A protein surface crowded with arginine and lysine poses an awkward problem. A binder has to answer all that positive charge with acids, yet charge alone rarely makes a good interface, so it must also find something nonpolar to cover. Our target, a bacterial YlxR family protein, posed both demands at once. Its basic side chains lay beside a loop containing proline and glycine, which offered a small nonpolar surface and exposed backbone.

Everything I describe, structures and binding outcomes alike, came from computer models, and no experiment has yet tested it.

The target's sequence was: MLENYKKIERLCIVCRKKKSKGDLIRITRTPDGLVKIDLFKKLPGRGAYICSTIDCISKLKREDSLAYALKTKINREQFAEIKRELESLLERGDVKGESL

The starting binder, a small helical protein, was: HYHYLIDYVLRTSDEENMRQLDYIEDAVEAVEGHPELTVDDVAEVMRLNGVSDEMVANFRRFAEQNRHLSAVKALDAFDEMMHALVWLKLQAQ

The binder's second helix carried Asp22, Glu25, Asp26 and Glu29 toward the target's Arg10 and its basic neighbors. Its fifth helix set Asp76 and Glu80 against the target's Arg46, while Trp87 and Leu90 covered the target's Pro44. This was the first current lead.

## Mutant 1: Asp26Tyr and Glu80Asp

This mutant combined Asp26Tyr, in the second helix, with Glu80Asp, in the fifth. Predicted binding was about the same, so the current lead stayed. Asp26 had paired with the target's Arg10 and packed against Lys7; Tyr26 instead lay against Ile8, Glu9 and Arg10. Asp80 kept the salt bridge to Arg46 but lost the one to Arg29. Perhaps the new aromatic contact made up for the lost charge pairing.

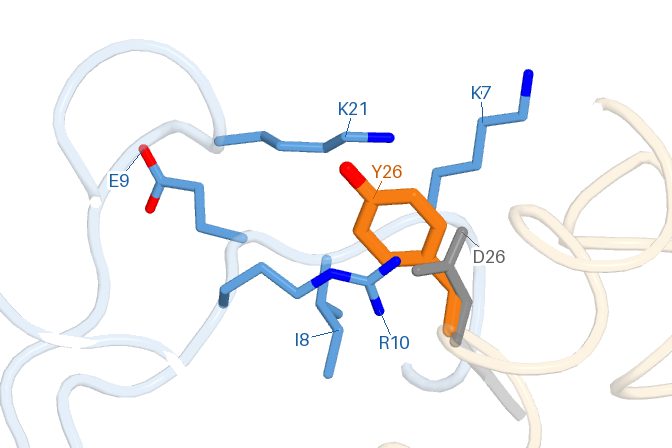
Asp26Tyr in close-up, with the old side chain gray, the new one orange, and the target's Lys7, Ile8, Glu9, Arg10 and Lys21 blue. Throughout, dashed lines are the polar contacts of just the one model drawn; the text goes by what most predictions agree on, which may be fewer bonds.

## Mutant 2: Leu21Met and Ala30Met

The substitutions here were Leu21Met and Ala30Met, both in the second helix. Predicted binding was weaker, and the current lead was kept. Leu21 had only grazed the target's Pro44, whereas Ala30 sat snugly against Tyr5 and Lys7. The model did not place this mutant reliably, so its new contacts could not be read. Methionine is much larger than alanine, and crowding at position 30 is a plausible reason.

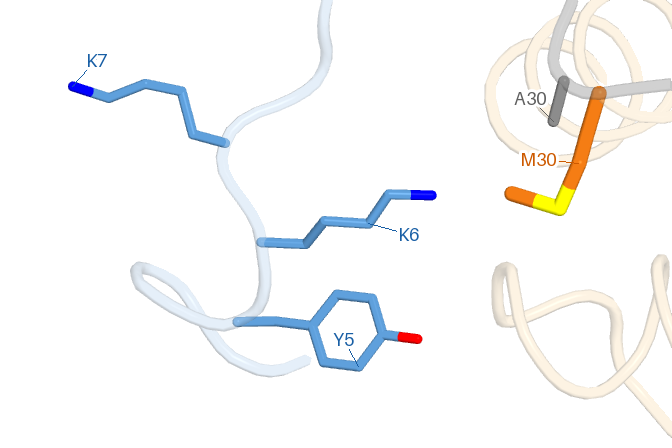
Ala30Met in close-up, with the target's Tyr5, Lys6 and Lys7.

## Mutant 3: Asp26Asn and Glu80Asp

Asp26Asn was paired with Glu80Asp, again on the starting design. The mutant came out level with the current lead in predicted binding and did not replace it. Asn26 gave up the salt bridge to the target's Arg10 but hydrogen-bonded to Arg10 and Lys21. Nearby, the binder's Glu25 gained a salt bridge to Lys21, and His83 reached Pro44. Asp80 again held Arg46 without Arg29. The new polar contacts may have offset the missing charge at position 26.

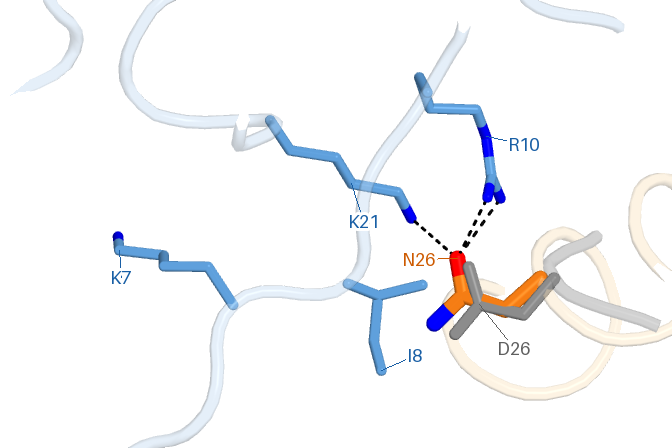
Asp26Asn in close-up, with the target's Lys7, Ile8, Arg10 and Lys21.

## Mutant 4: Glu25Lys and His83Trp

Glu25Lys changed the second helix and His83Trp the fifth. The result was weaker predicted binding, so the current lead remained. Glu25 had formed salt bridges with the target's Arg10 and Arg26 and a hydrogen bond to Tyr49. His83 had packed on Gly45 and hydrogen-bonded to its backbone. No trustworthy placement emerged for the mutant. Lysine would bring positive charge toward arginines, a likely source of repulsion, though the tryptophan may have contributed too.

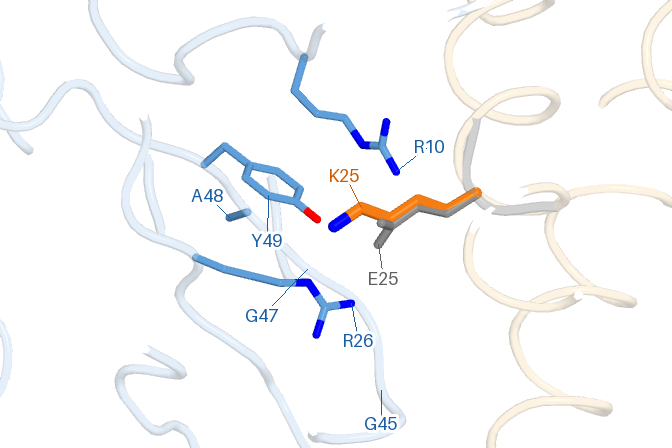
Glu25Lys laid onto the earlier design's pose, with the target's Arg10, Arg26, Gly45, Gly47, Ala48 and Tyr49.

## Mutant 5: Leu48Ile and His83Asn

Here Leu48Ile, in the third helix, joined His83Asn, in the fifth. Predicted binding was far stronger, and this mutant became the current lead. Asn83 kept the hydrogen bond to the target's Gly45 backbone and packed on both Gly45 and Pro44. Ile48 settled against Leu2 and Lys6, where leucine had merely brushed Lys6. The binder's Leu21 and Val86 also gained contact with Pro44, while Glu25 lost its packing on Arg10. A compact polar side chain may suit the glycine site, but the two substitutions were never separated.

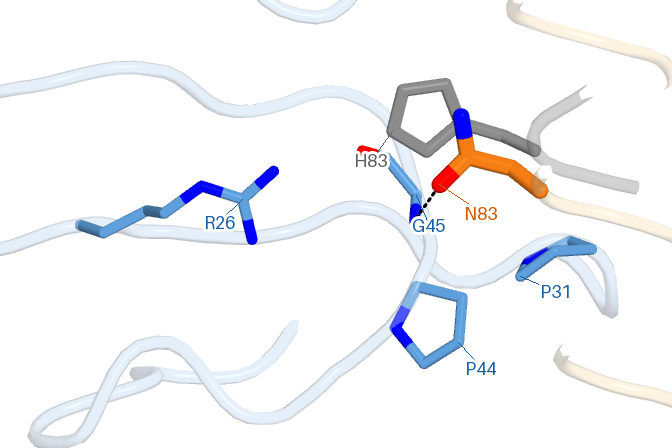
His83Asn in close-up, with the target's Arg26, Pro31, Pro44 and Gly45.

## Mutant 6: Arg11Ser and Glu80Asp

Arg11Ser, in the first helix, was tested with Glu80Asp. Predicted binding was essentially unchanged, and the current lead held its place. Neither Arg11 nor Ser11 had a steady contact with the target. At position 80, glutamate and aspartate both paired with the target's Arg46. Keeping the negative charge there probably explains why so little changed.

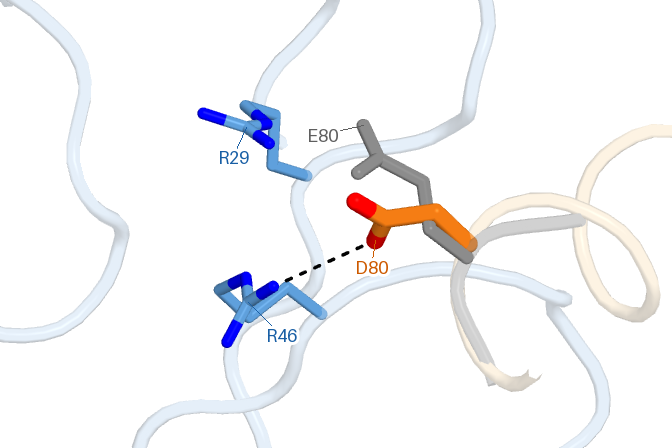
Glu80Asp in close-up, with the target's Arg29 and Arg46.

## Mutant 7: Glu36Val and Asn83Leu

This mutant carried Glu36Val, in a loop, and Asn83Leu, in the fifth helix. It fell far behind, with much weaker predicted binding, and was not adopted. Glu36 had scarcely met the target's Tyr5. Asn83, by contrast, packed on Pro44 and Gly45 and hydrogen-bonded to the Gly45 backbone. The mutant's own pose was uncertain. Leucine's side chain cannot make that hydrogen bond, which may have mattered, although Glu36Val came along with it.

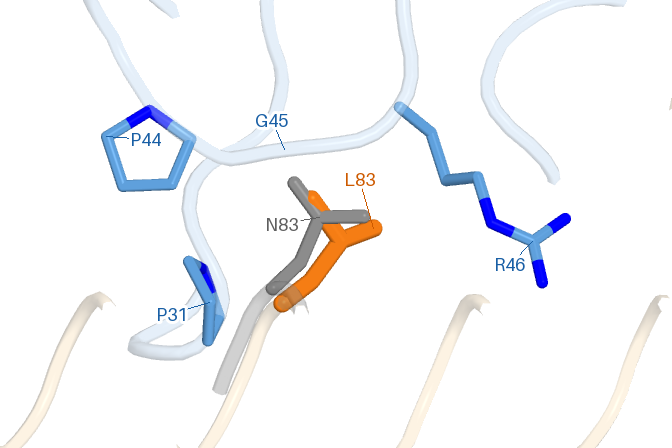
Asn83Leu in close-up, with the target's Pro31, Pro44, Gly45 and Arg46.

## Mutant 8: Val86Met and Trp87Ile

Neighboring residues in the fifth helix changed together: Val86Met and Trp87Ile. Predicted binding was far weaker, leaving the current lead in place. Val86 had packed on the target's Pro44, and Trp87 had spread across Thr30, Pro31, Asp32 and Pro44. With no dependable model of the mutant, the replacement contacts were unknown. Isoleucine offers less surface than tryptophan, but the data could not say which substitution did the harm.

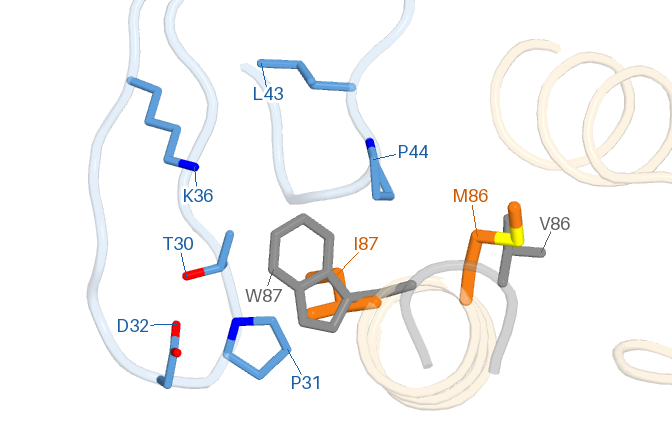
Val86Met and Trp87Ile in close-up, with the target's Thr30, Pro31, Asp32, Lys36, Leu43 and Pro44.

## Mutant 9: Asp26Tyr and Asp79Phe

Asp26Tyr returned, now with Asp79Phe in the fifth helix. Predicted binding was stronger, and the mutant took over as the current lead. Asp26 had paired with the target's Arg10 and Lys21. Tyr26 packed on those residues and Lys7, and hydrogen-bonded to the backbone of Lys7 and Glu9. Asp79 had no steady contact, whereas Phe79 packed on Arg46.

The binder's Asp22 and Glu29 gained salt bridges to Arg10, and Glu25 packed on it. In exchange, Leu21 lost Pro44, Glu29 lost Lys7 and Ala30 lost Tyr5. Aromatic side chains can pack well against arginine, which may have helped. Tyr26 had made no clear difference beside Asp80 in the starting design, so the gain belonged to the pair.

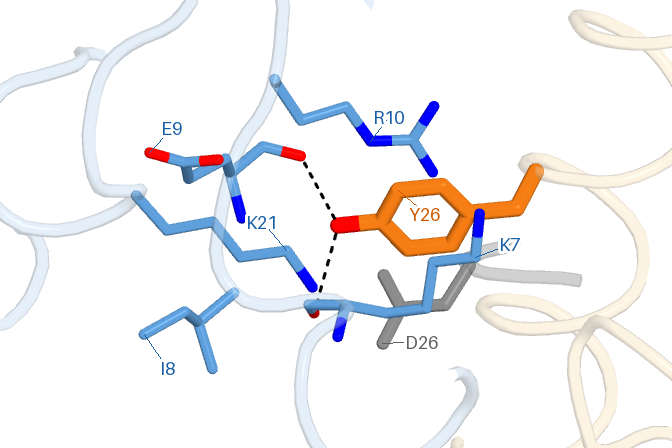
Asp26Tyr in close-up, with the target's Lys7, Ile8, Glu9, Arg10 and Lys21.

## Mutant 10: Glu29Lys and Asn83His

The second helix received Glu29Lys, and the fifth Asn83His, restoring the starting residue at position 83. Predicted binding was far weaker, so the current lead was retained. Glu29 had formed a salt bridge with the target's Arg10, and Asn83 had hydrogen-bonded to the Gly45 backbone. The mutant could not be placed confidently. Lysine at 29 would replace attraction to Arg10 with likely repulsion, but the histidine was not tested separately.

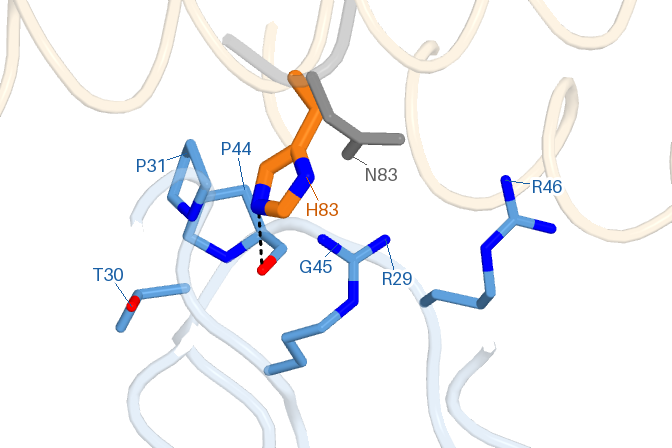
Asn83His in close-up, with the target's Arg29, Thr30, Pro31, Pro44, Gly45 and Arg46.

## Mutant 11: Arg47Leu and Ile48Ser

Arg47Leu and Ile48Ser sat side by side in the third helix. Predicted binding was weaker, and the current lead went unchanged. Arg47 had no steady target contact, and neither did Leu47. Ile48 had lightly touched the target's Glu3 and Asn4; Ser48 had no steady contact. The binder's Glu29 also lost its salt bridge to Arg10. Serine's smaller, more polar side chain may have given up useful contact at this edge.

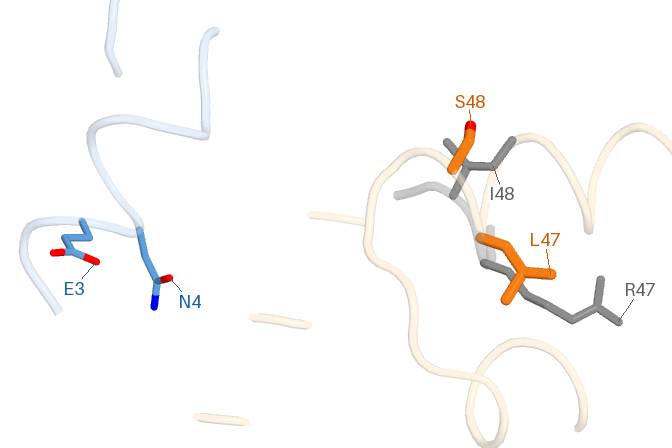
Arg47Leu and Ile48Ser in close-up, with the target's Glu3 and Asn4.

## Mutant 12: Phe79Met and Glu80Lys

In the fifth helix, Phe79Met was joined by Glu80Lys. Predicted binding was much weaker, and the current lead stood. Phe79 had packed on the target's Arg46, while Glu80 formed salt bridges with Arg29 and Arg46. The new arrangement was not modeled with confidence. Lysine would set like charges against each other at position 80, a probable penalty, though the loss of the aromatic ring could not be ruled out.

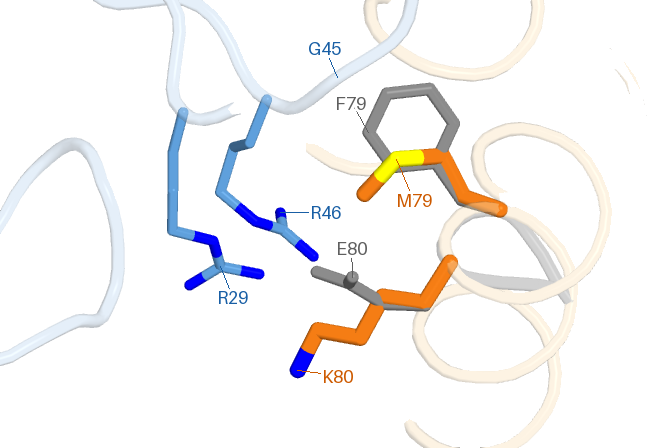
Phe79Met and Glu80Lys laid onto the earlier design's pose, with the target's Arg29, Gly45 and Arg46.

## Mutant 13: Glu32Arg and Asn49Tyr

Glu32Arg altered a loop, and Asn49Tyr the third helix. The mutant's predicted binding was far weaker, and it was set aside. Glu32 had skimmed the target's Lys71; Arg32 instead lay near Arg46 and Lys71, all positively charged. Asn49's slight contact with Lys7 disappeared with tyrosine, and the binder's Glu29 lost its salt bridge to Arg10. Repulsion around Arg32 is a reasonable suspicion, with Asn49Tyr still a possible contributor.

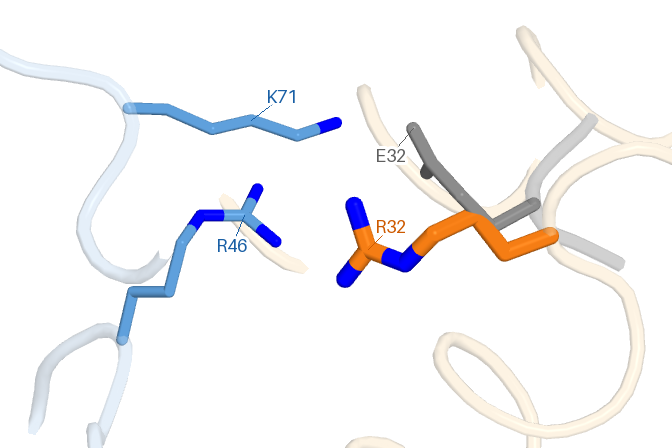
Glu32Arg in close-up, with the target's Arg46 and Lys71.

## Mutant 14: Glu25Phe and Asp76Glu

This pair was Glu25Phe, in the second helix, and Asp76Glu, in the fifth. Predicted binding dropped heavily, so the current lead continued. Glu25 had paired with the target's Arg10 and Arg26 and hydrogen-bonded to the Gly47 backbone. Asp76 had paired with Arg46. The mutant's contacts remained unresolved. Phenylalanine has no charge to offer the arginines, the likelier weakness, since Asp76Glu preserved the negative charge.

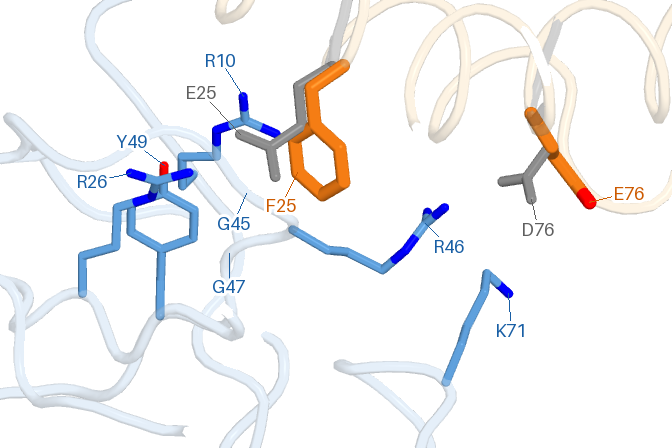
Glu25Phe and Asp76Glu laid onto the earlier design's pose, with the target's Arg10, Arg26, Gly45, Arg46, Gly47, Tyr49 and Lys71.

## Mutant 15: Met18Lys and Asn83Asp

Met18Lys, in the second helix, accompanied Asn83Asp, in the fifth. Predicted binding was far weaker, and nothing was carried forward. Met18 had packed on the target's Lys42, Leu43 and Pro44, and Asn83 had met Gly45 through packing and a hydrogen bond to its backbone. The model left the mutant's position unsettled. A lysine beside Lys42 brings unwelcome like charge, but the effect of Asp83 could not be separated.

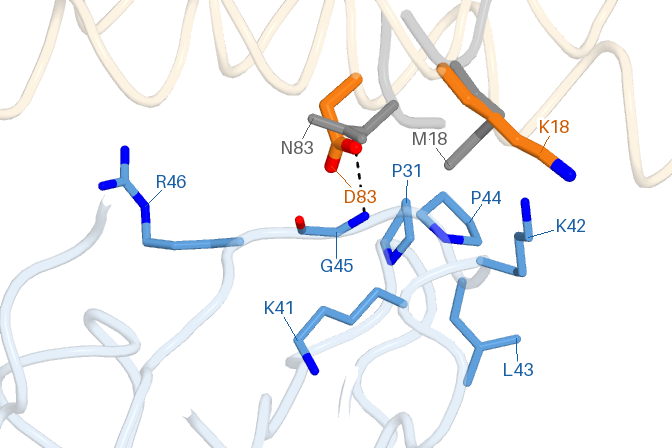
Met18Lys and Asn83Asp in close-up, with the target's Pro31, Lys41, Lys42, Leu43, Pro44, Gly45 and Arg46.

## Mutant 16: Glu25His and Ile48Met

Glu25His was combined with Ile48Met in the third helix. Predicted binding was weaker, and the current lead survived. His25 packed on the target's Arg10 and Gly47 and hydrogen-bonded to Arg10, but the salt bridges to Arg10 and Arg26 were gone. Met48 packed on Leu2, Glu3 and Lys6, more than isoleucine had managed. The binder's Ala30 and His34 gained contact with Tyr5, while Tyr26 lost Lys21. Extra packing apparently did not repay the missing negative charge at 25.

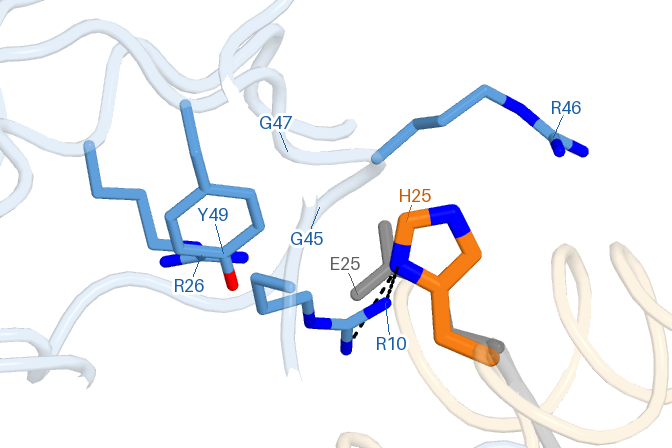
Glu25His in close-up, with the target's Arg10, Arg26, Gly45, Arg46, Gly47 and Tyr49.

## Mutant 17: Glu25Met and Tyr26Asn

Adjacent positions in the second helix became Glu25Met and Tyr26Asn. Predicted binding was far weaker, and the current lead was unaltered. The whole binder shifted on the target. Met25 packed on Arg46 but lost the salt bridges to Arg10 and Arg26. Asn26 hydrogen-bonded to Arg10 and the Lys7 backbone, but gave up the packing on Arg10 and Lys21. New contacts from Ala30, Val45 and Ile48 did not rescue it. Losing Glu25's charge probably hurt, though the shift blurred each substitution's share.

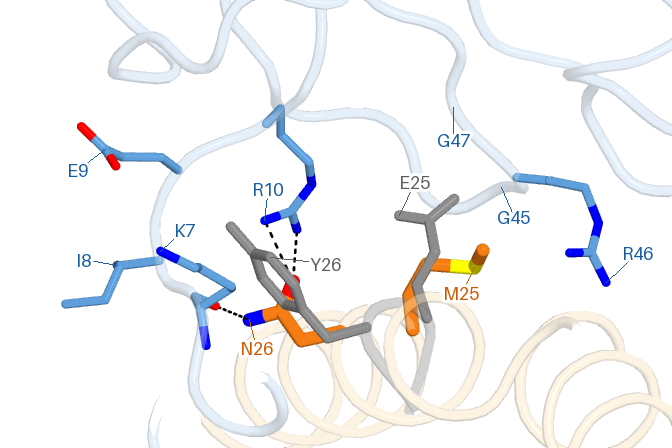
Glu25Met and Tyr26Asn in close-up, with the target's Lys7, Ile8, Glu9, Arg10, Gly45, Arg46 and Gly47.

## Mutant 18: Val86Leu and Trp87Leu

Val86Leu and Trp87Leu revisited the fifth helix. Predicted binding was about the same, so the current lead was not displaced. Leu86 still packed on the target's Pro44. Leu87 kept Pro31 and Asp32 but lost Thr30 and Pro44. Elsewhere, the binder's Met18 and Asp22 packed on Lys41, and Ala30 on Tyr5. The nonpolar character of both positions survived, perhaps enough to preserve the fit. Tryptophan therefore did not look essential at 87.

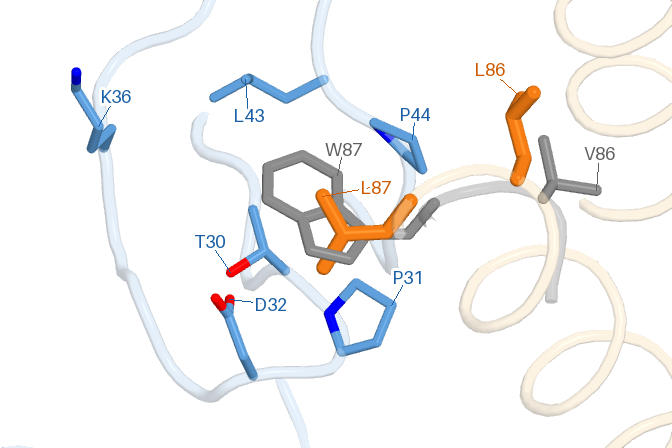
Val86Leu and Trp87Leu in close-up, with the target's Thr30, Pro31, Asp32, Lys36, Leu43 and Pro44.

## Mutant 19: Glu25Asp and Glu80Gln

Glu25Asp shortened an acid in the second helix, and Glu80Gln neutralized one in the fifth. Predicted binding was far weaker, and the current lead remained in front. Asp25 kept the Gly47 backbone hydrogen bond but paired with the target's Arg46 instead of Arg10 and Arg26. Gln80 only brushed Arg46. The binder's Glu29 lost its salt bridge to Arg10, and Asn83 its packing on Gly45. Weaker charge pairing is the likely theme, shared between both substitutions.

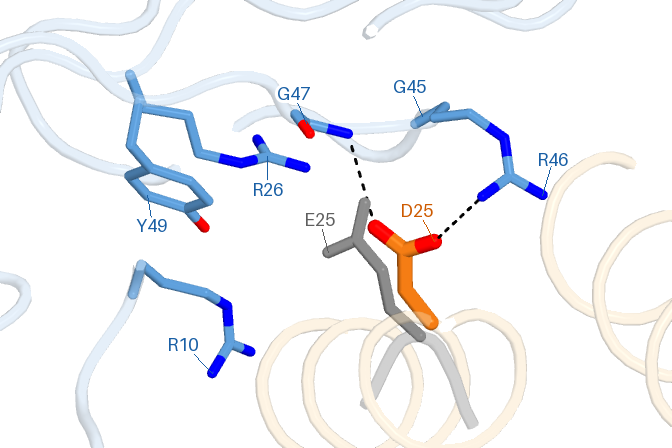
Glu25Asp in close-up, with the target's Arg10, Arg26, Gly45, Arg46, Gly47 and Tyr49.

## What this target wants from a binder

The overall best was the mutant with Asp26Tyr and Asp79Phe, built on Leu48Ile and His83Asn. Its predicted binding was far stronger than the starting design's.

The best design's sequence was: HYHYLIDYVLRTSDEENMRQLDYIEYAVEAVEGHPELTVDDVAEVMRINGVSDEMVANFRRFAEQNRHLSAVKALDAFFEMMNALVWLKLQAQ

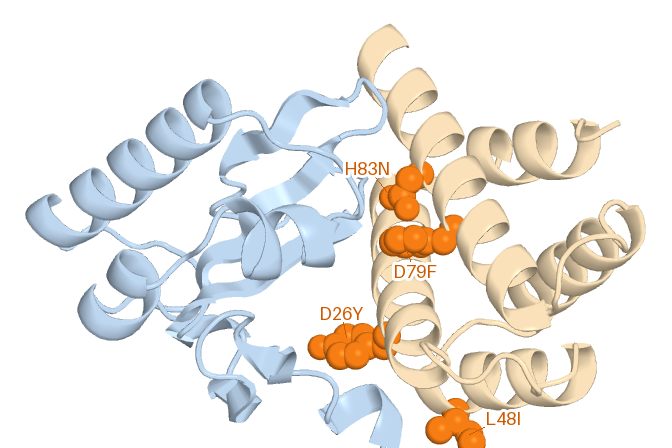
The whole final complex, with the target pale blue, the binder pale orange, and side chains that differ from the start shown as orange spheres.

The predictions favored acids facing the target's arginines. Glutamate at binder position 25 had the strongest case: lysine, phenylalanine, histidine, methionine and even aspartate all appeared in weaker mutants, though always with a partner. Position 80 accepted glutamate or aspartate, while lysine and glutamine appeared in failures. Acids at 22, 29 and 76 also supported the charge pairing, although 22 was never varied.

Near the target's Pro44, nonpolar side chains were favored at 18, 86, 87 and 90, with 90 untested. Leucines at 86 and 87 were tolerated together; methionine with isoleucine was not, and the contacts do not settle why.

Asparagine was the favored choice at 83, beside Gly45. Tyrosine at 26 and phenylalanine at 79 worked well as a pair, while isoleucine at 48 arrived with Asn83 and cannot claim separate credit.

What the predictions advised against was added positive charge facing this basic surface, and loss of the acid at 25 for the sake of extra packing. Those are the first ideas I would take to the bench.